Substitutions in a minibinder against a hemerythrin-like protein

The surface that this binder covered was mostly helical. It offered histidines, leucines and a tryptophan, mixed with arginines and glutamates, and loops supplied the rest. It belongs to a hemerythrin-like domain-containing protein from Bacteroidota, and our sequence may be just one domain of it.

Target: MIATQPLKRVKELQSLSREHHHGLLLCWKIRTGFAKNVSPVRMKRYTDWFYMKYLLPHFELEEEYVFPVLKKDHELIRKALTDHRRLRRLFNQSINIELNLGLIEEELEAHIRFEERVLFPEIQNSATSEQLEKISEIHKEDRFVENVKDIFWE

Starting minibinder, 75 residues: MEEELIELVEEALAKNPTANEAADKLYDYFRYEIGDMDLAEEASELAMSIESSGGGSFDPEAFELFRRLRRRRRR

All structures and changes in binding came from a computer model, and none was measured in a laboratory.

At the start, the binder's second helix made largely polar contacts, including those with target R18, H21 and H22. Its third helix lay against target L24 and W28. Each new design was built on the best so far, which I'll call the working design, and compared with it.

The first design, Y27F/D28F/S49E, ranked worse. Binder Y27 had hydrogen-bonded to the backbone of target S17, binder D28 had formed a salt bridge with target R18, and binder S49 had grazed target W28. Phenylalanine can make neither polar link, but the variant could not be placed reliably, and no single substitution could be blamed.

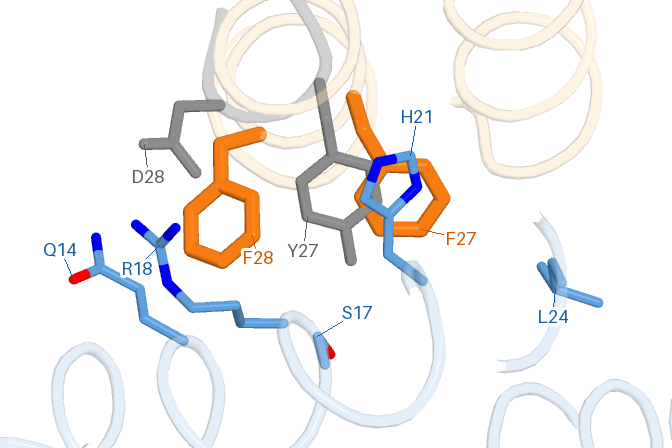
Y27F and D28F near target S17, R18 and H21, with old side chains in gray, new ones in orange and target residues in blue. These views use one predicted model apiece and draw its polar contacts as dashes; the text goes by what most predictions agree on, which may be fewer bonds.

With S52L, predicted affinity was lower. The serine, on the third helix, had rested against target E154. The model gave no dependable arrangement for the leucine variant, so the cause stayed open.

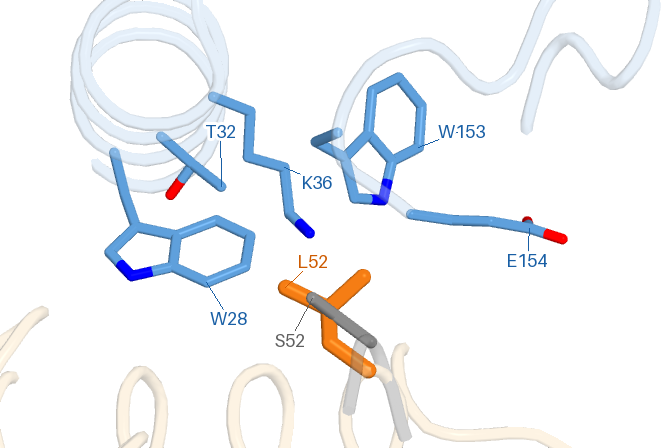
S52L with target W28, W153 and E154.

A23S/E41Y was computed to be unfavorable. Binder A23 had only brushed target H21, while binder E41 had lain against target L24. A tyrosine may have been hard to fit there, though the new complex was too uncertain to tell.

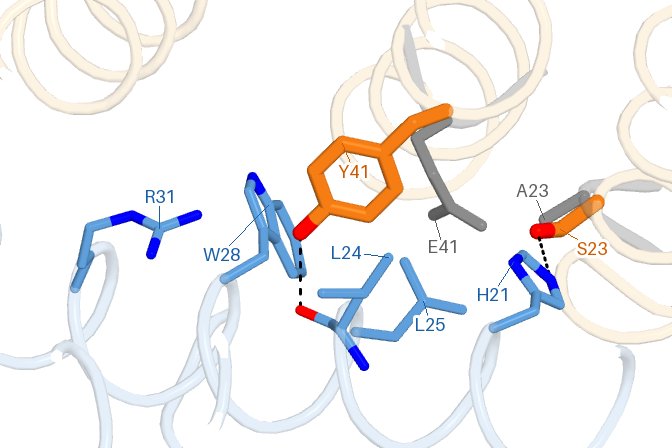
A23S and E41Y near target H21, L24 and W28.

Y27L/S44P ranked worse. It took the tyrosine ring away from target H21 and replaced a serine that had lightly touched target H21 and L25. Proline tends to disrupt helices and may have disturbed the third one, but no trustworthy structure emerged.

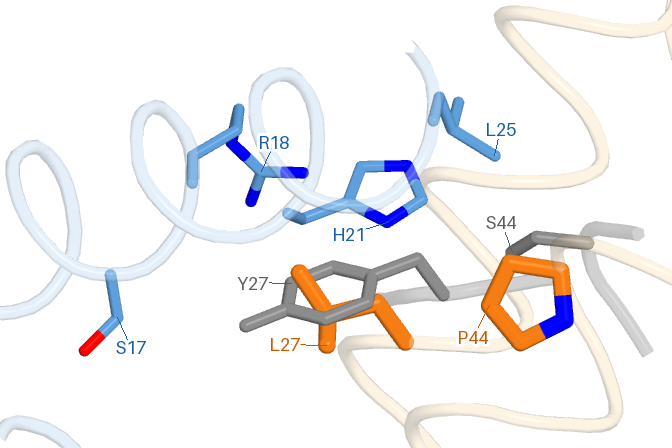
Y27L and S44P beside target S17, H21 and L25.

For D24F, predicted affinity was lower. This second-helix aspartate had hydrogen-bonded to target H21 and H22. Those bonds perhaps helped seat the starting binder, since the model could not settle on a placement for the variant.

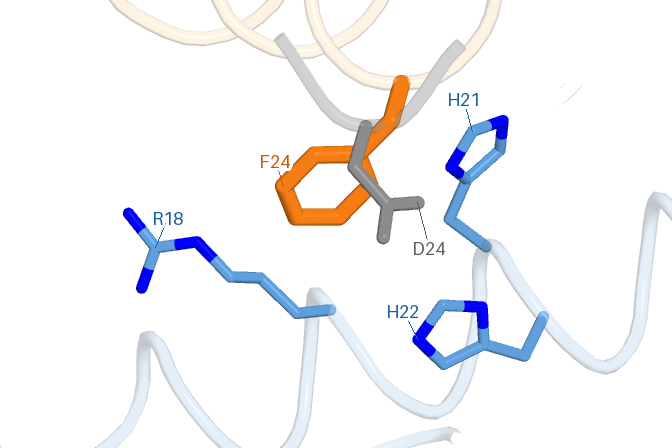
D24F with target R18, H21 and H22.

D28E/S44D was computed to be unfavorable. One substitution lengthened the acid paired with target R18, and the other put a charge near target H21 and L25. Either could have been costly, and the new contacts were uncertain.

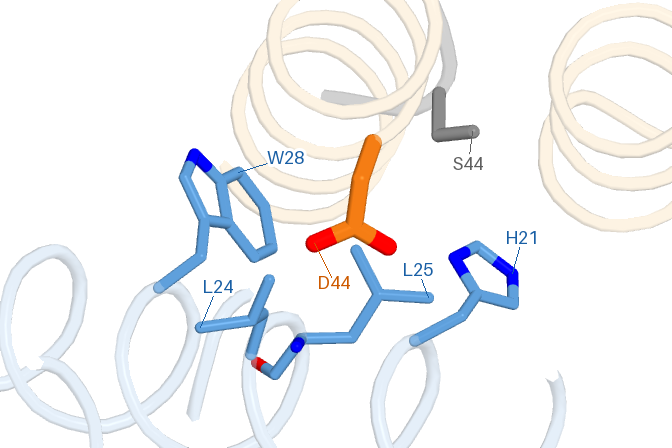
S44D, laid onto the earlier design's pose, near target H21, L24 and L25.

Y27L on its own ranked worse, again without a reliable placement. Leucine offered neither a hydroxyl for the target S17 backbone nor a flat ring for target H21. So it was costly even without the proline, and the starting sequence remained the working design.

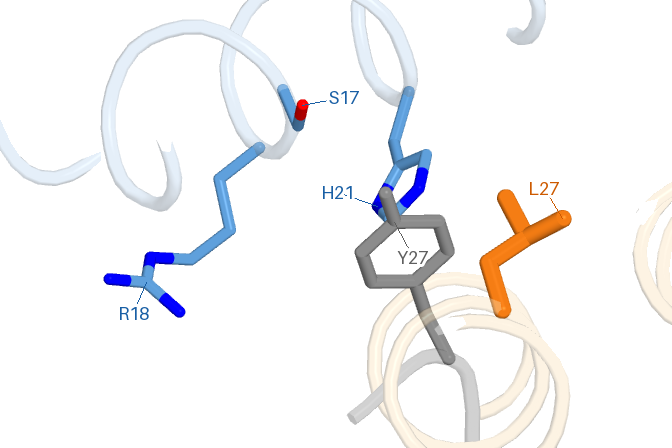
Y27L beside target S17, R18 and H21.

R31F/E41T ranked better and became the working design. Binder R31 had bonded to the backbone of target L7 and paired with target E116, but it also sat near the positive charge of target R9. The phenylalanine instead lay against target L7, R9 and S17, while the threonine only skimmed target L24 and R113. Binder G35 gained a backbone hydrogen bond to target L7, and binder M37 reached target R113. Relief of charge repulsion was one plausible reason, although the two substitutions were not tested separately.

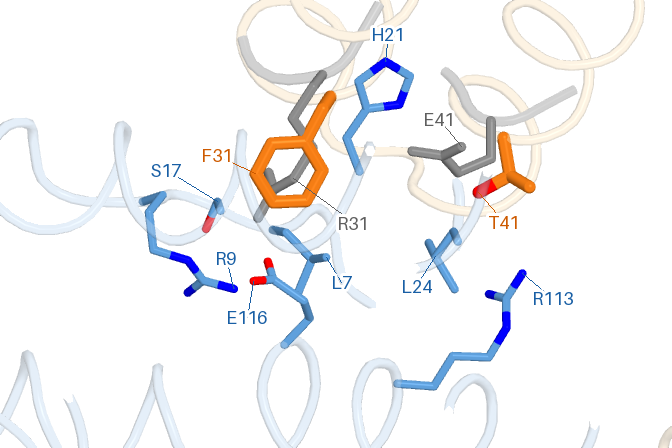
R31F and E41T with target L7, R9, S17, L24 and R113.

On this background, D24F ranked far worse. The ring contacted target R18, H21 and H22 in place of the aspartate's hydrogen bonds. Binder S44 gained a bond to target H21, but binder N20 lost its bond to target E146, and binder E51 came near the like-charged target E154. Those costs may have outweighed the new packing.

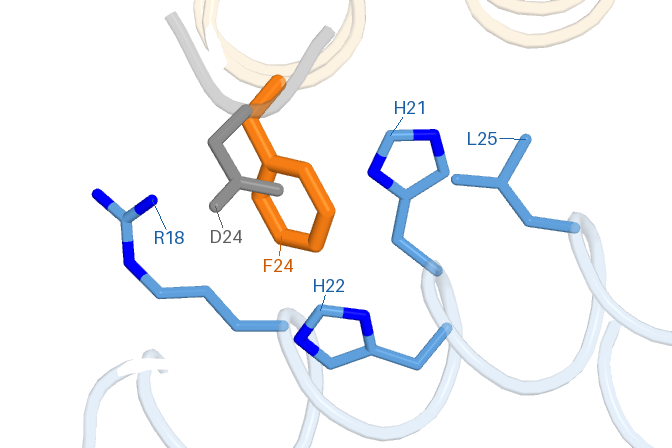
D24F among target R18, H21, H22 and L25.

Y27F gave a lower predicted affinity. In the working design the tyrosine simply leaned on target H21, and phenylalanine kept that contact and added target S17. However, binder F31 came away from target L7, so the cost may have arisen elsewhere along the helix.

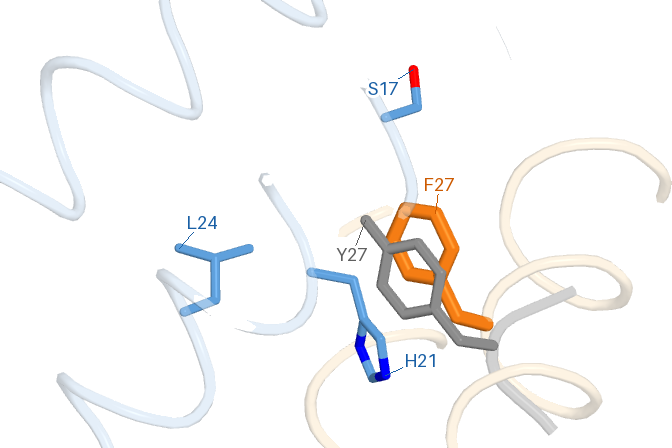
Y27F near target S17, H21 and L24.

A23I was computed to be unfavorable. Where alanine had scarcely met target H21 and L25, isoleucine reached target W28, and the binder shifted. Links formed to target R18 and S17, but the hydrogen bonds to target E146 and H22 disappeared, as did packing against target L7. The extra bulk seemed to push the binder into a poorer position.

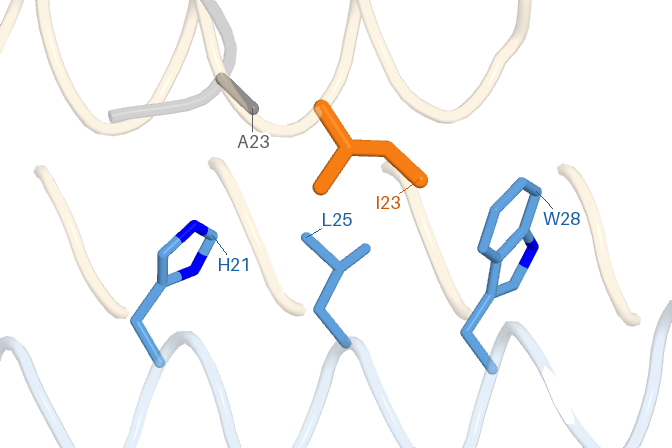
A23I with target H21, L25 and W28.

F31A ranked about the same, and the working design kept its phenylalanine. Alanine gave up the contacts with target L7, R9 and S17, and binder G35 and M37 lost contacts too. In possible compensation, binder D24 and Y27 engaged target R18, and the tyrosine bonded to the target S17 backbone again. The ring therefore looked dispensable, suggesting that the earlier gain owed more to removing the arginine, or to E41T.

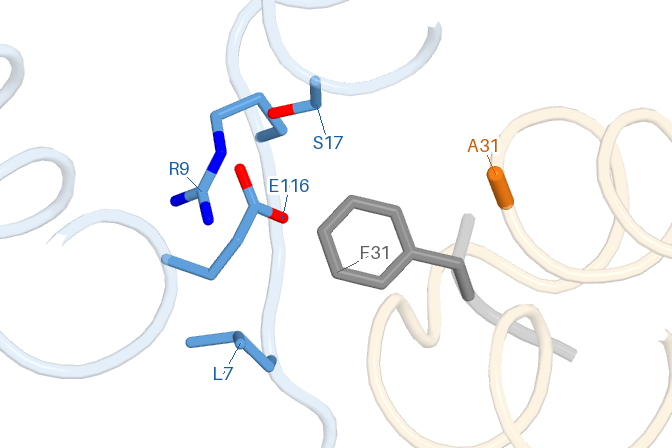
F31A beside target L7, R9 and S17.

With N20Q/Y27F/S49T, predicted affinity was higher, and all three were carried forward. On the second helix, binder Q20 stayed against target F144 but lacked the asparagine's bond to target E146, while binder F27 spread across target S17, R18 and H21. On the third, binder T49 turned a glancing contact with target W28 into a hydrogen bond. Contacts with target L7 and R113 were lost. Because Y27F alone had ranked worse, the gain probably depended on one or both of its partners.

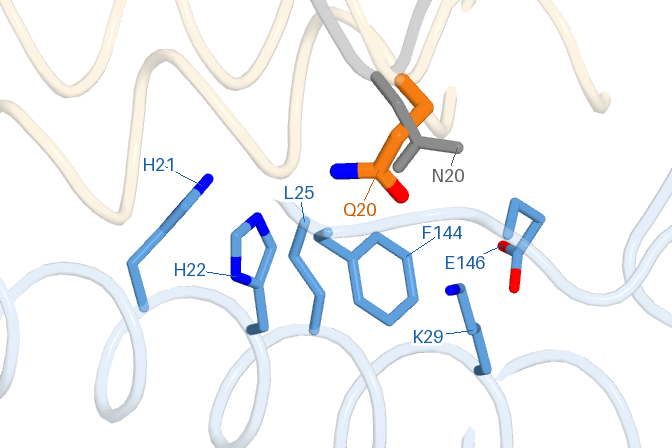
N20Q near target K29, F144 and E146.

M37N ranked worse. The methionine, on the third helix, had rested against target E116, and asparagine hydrogen-bonded to that same residue. A polar group must shed water to make such a bond, and this one may not have repaid the lost nonpolar contact.

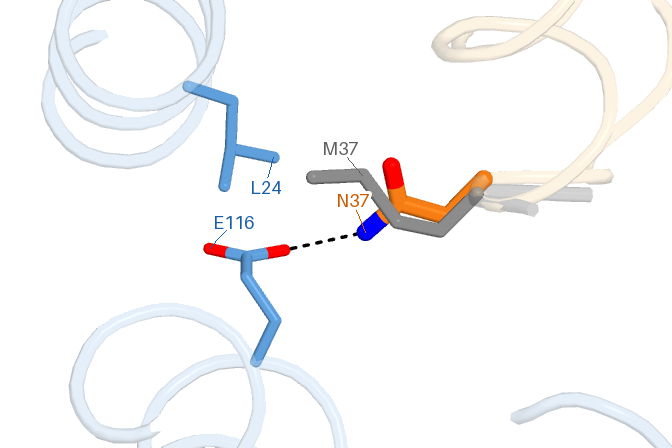
M37N with target L24 and E116.

At the same position, M37F was computed to be favorable and joined the working design. The ring kept target E116 and also reached target S17, H20, L24 and I112, apparently filling a partly hydrophobic hollow that neither methionine nor asparagine had filled. Binder T41 gained a hydrogen bond to target R113, although binder E45 drew near the like charge of target E109.

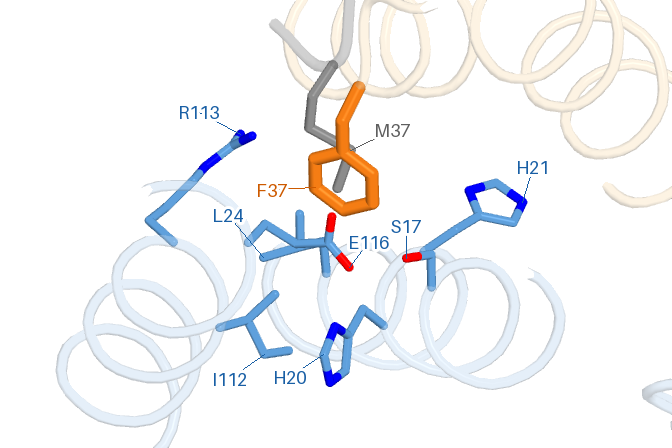
M37F among target S17, H20, L24, I112 and E116.

D24F, made on this working design, ranked better and was kept. The hydrogen bonds to target H21 and H22 again gave way to packing, but now the ring also met target L25 and F144. Binder Q20 traded its contact with target F144 for a bond to target E146, and binder S44 bonded to target H21. Why did a substitution that had twice ranked worse now help? The intervening changes may have let the ring reach nonpolar partners, and the bond to target E146 was gained here, whereas on the previous background it was lost.

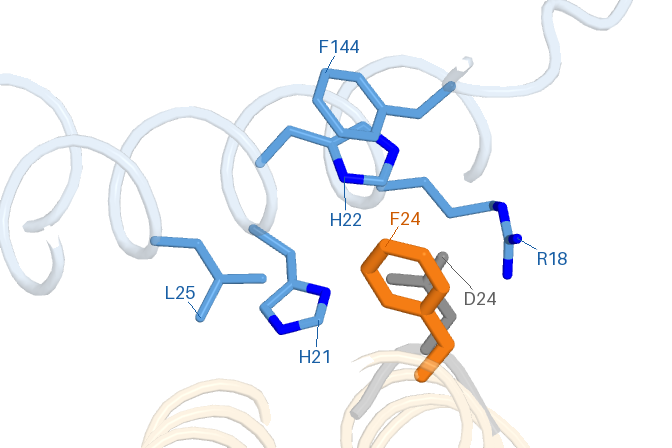
D24F with target H21, H22, L25 and F144.

S52L left predicted affinity about unchanged and was not kept. By now the serine touched target W28, with a backbone hydrogen bond to target K36. Leucine retained the tryptophan contact and exchanged the bond for contact with target T32, seemingly an even trade.

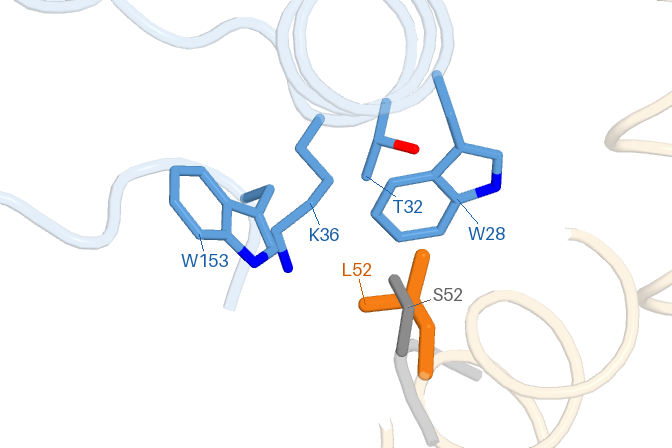
S52L beside target W28, T32 and K36.

The best design overall thus carried N20Q/D24F/Y27F/R31F/M37F/E41T/S49T. It ranked far better than the start, and its interface was predicted with confidence.

Final sequence: MEEELIELVEEALAKNPTAQEAAFKLFDYFFYEIGDFDLATEASELAMTIESSGGGSFDPEAFELFRRLRRRRRR

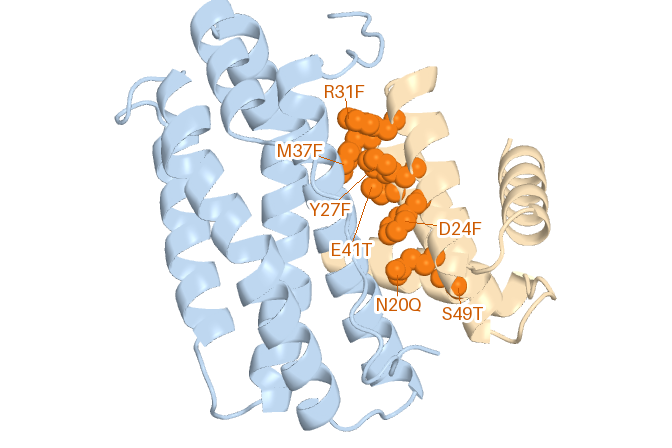
The whole final complex, with the target in pale blue, the binder in pale orange and side chains that differ from the start as orange spheres.

So what did this target want from a binder? The predictions favored aromatic packing supported by polar links. The clearest case was phenylalanine at binder position 37, against target H20, L24 and I112. A ring at binder position 27 covered target H21, and phenylalanine at position 24 reached target L25 and F144, though it helped only after other substitutions were in place. At binder position 31, phenylalanine and alanine, both uncharged, served about equally.

Around these, the favored design had acids at binder positions 28, 38 and 45, paired with target arginines. Neutral polar side chains at binder positions 20, 41, 44 and 49 bonded to target E146, R113, H21 and W28, respectively, and binder M48 also lay against that tryptophan. Their individual contributions were not isolated.

The predictions argued against a bulky isoleucine at binder position 23, leucine at 27 and asparagine at 37, and showed no benefit from leucine at 52. Designs that altered binder D28 or S44 also ranked worse, though always alongside another substitution. They also favored retesting a rejected substitution once the interface around it had changed.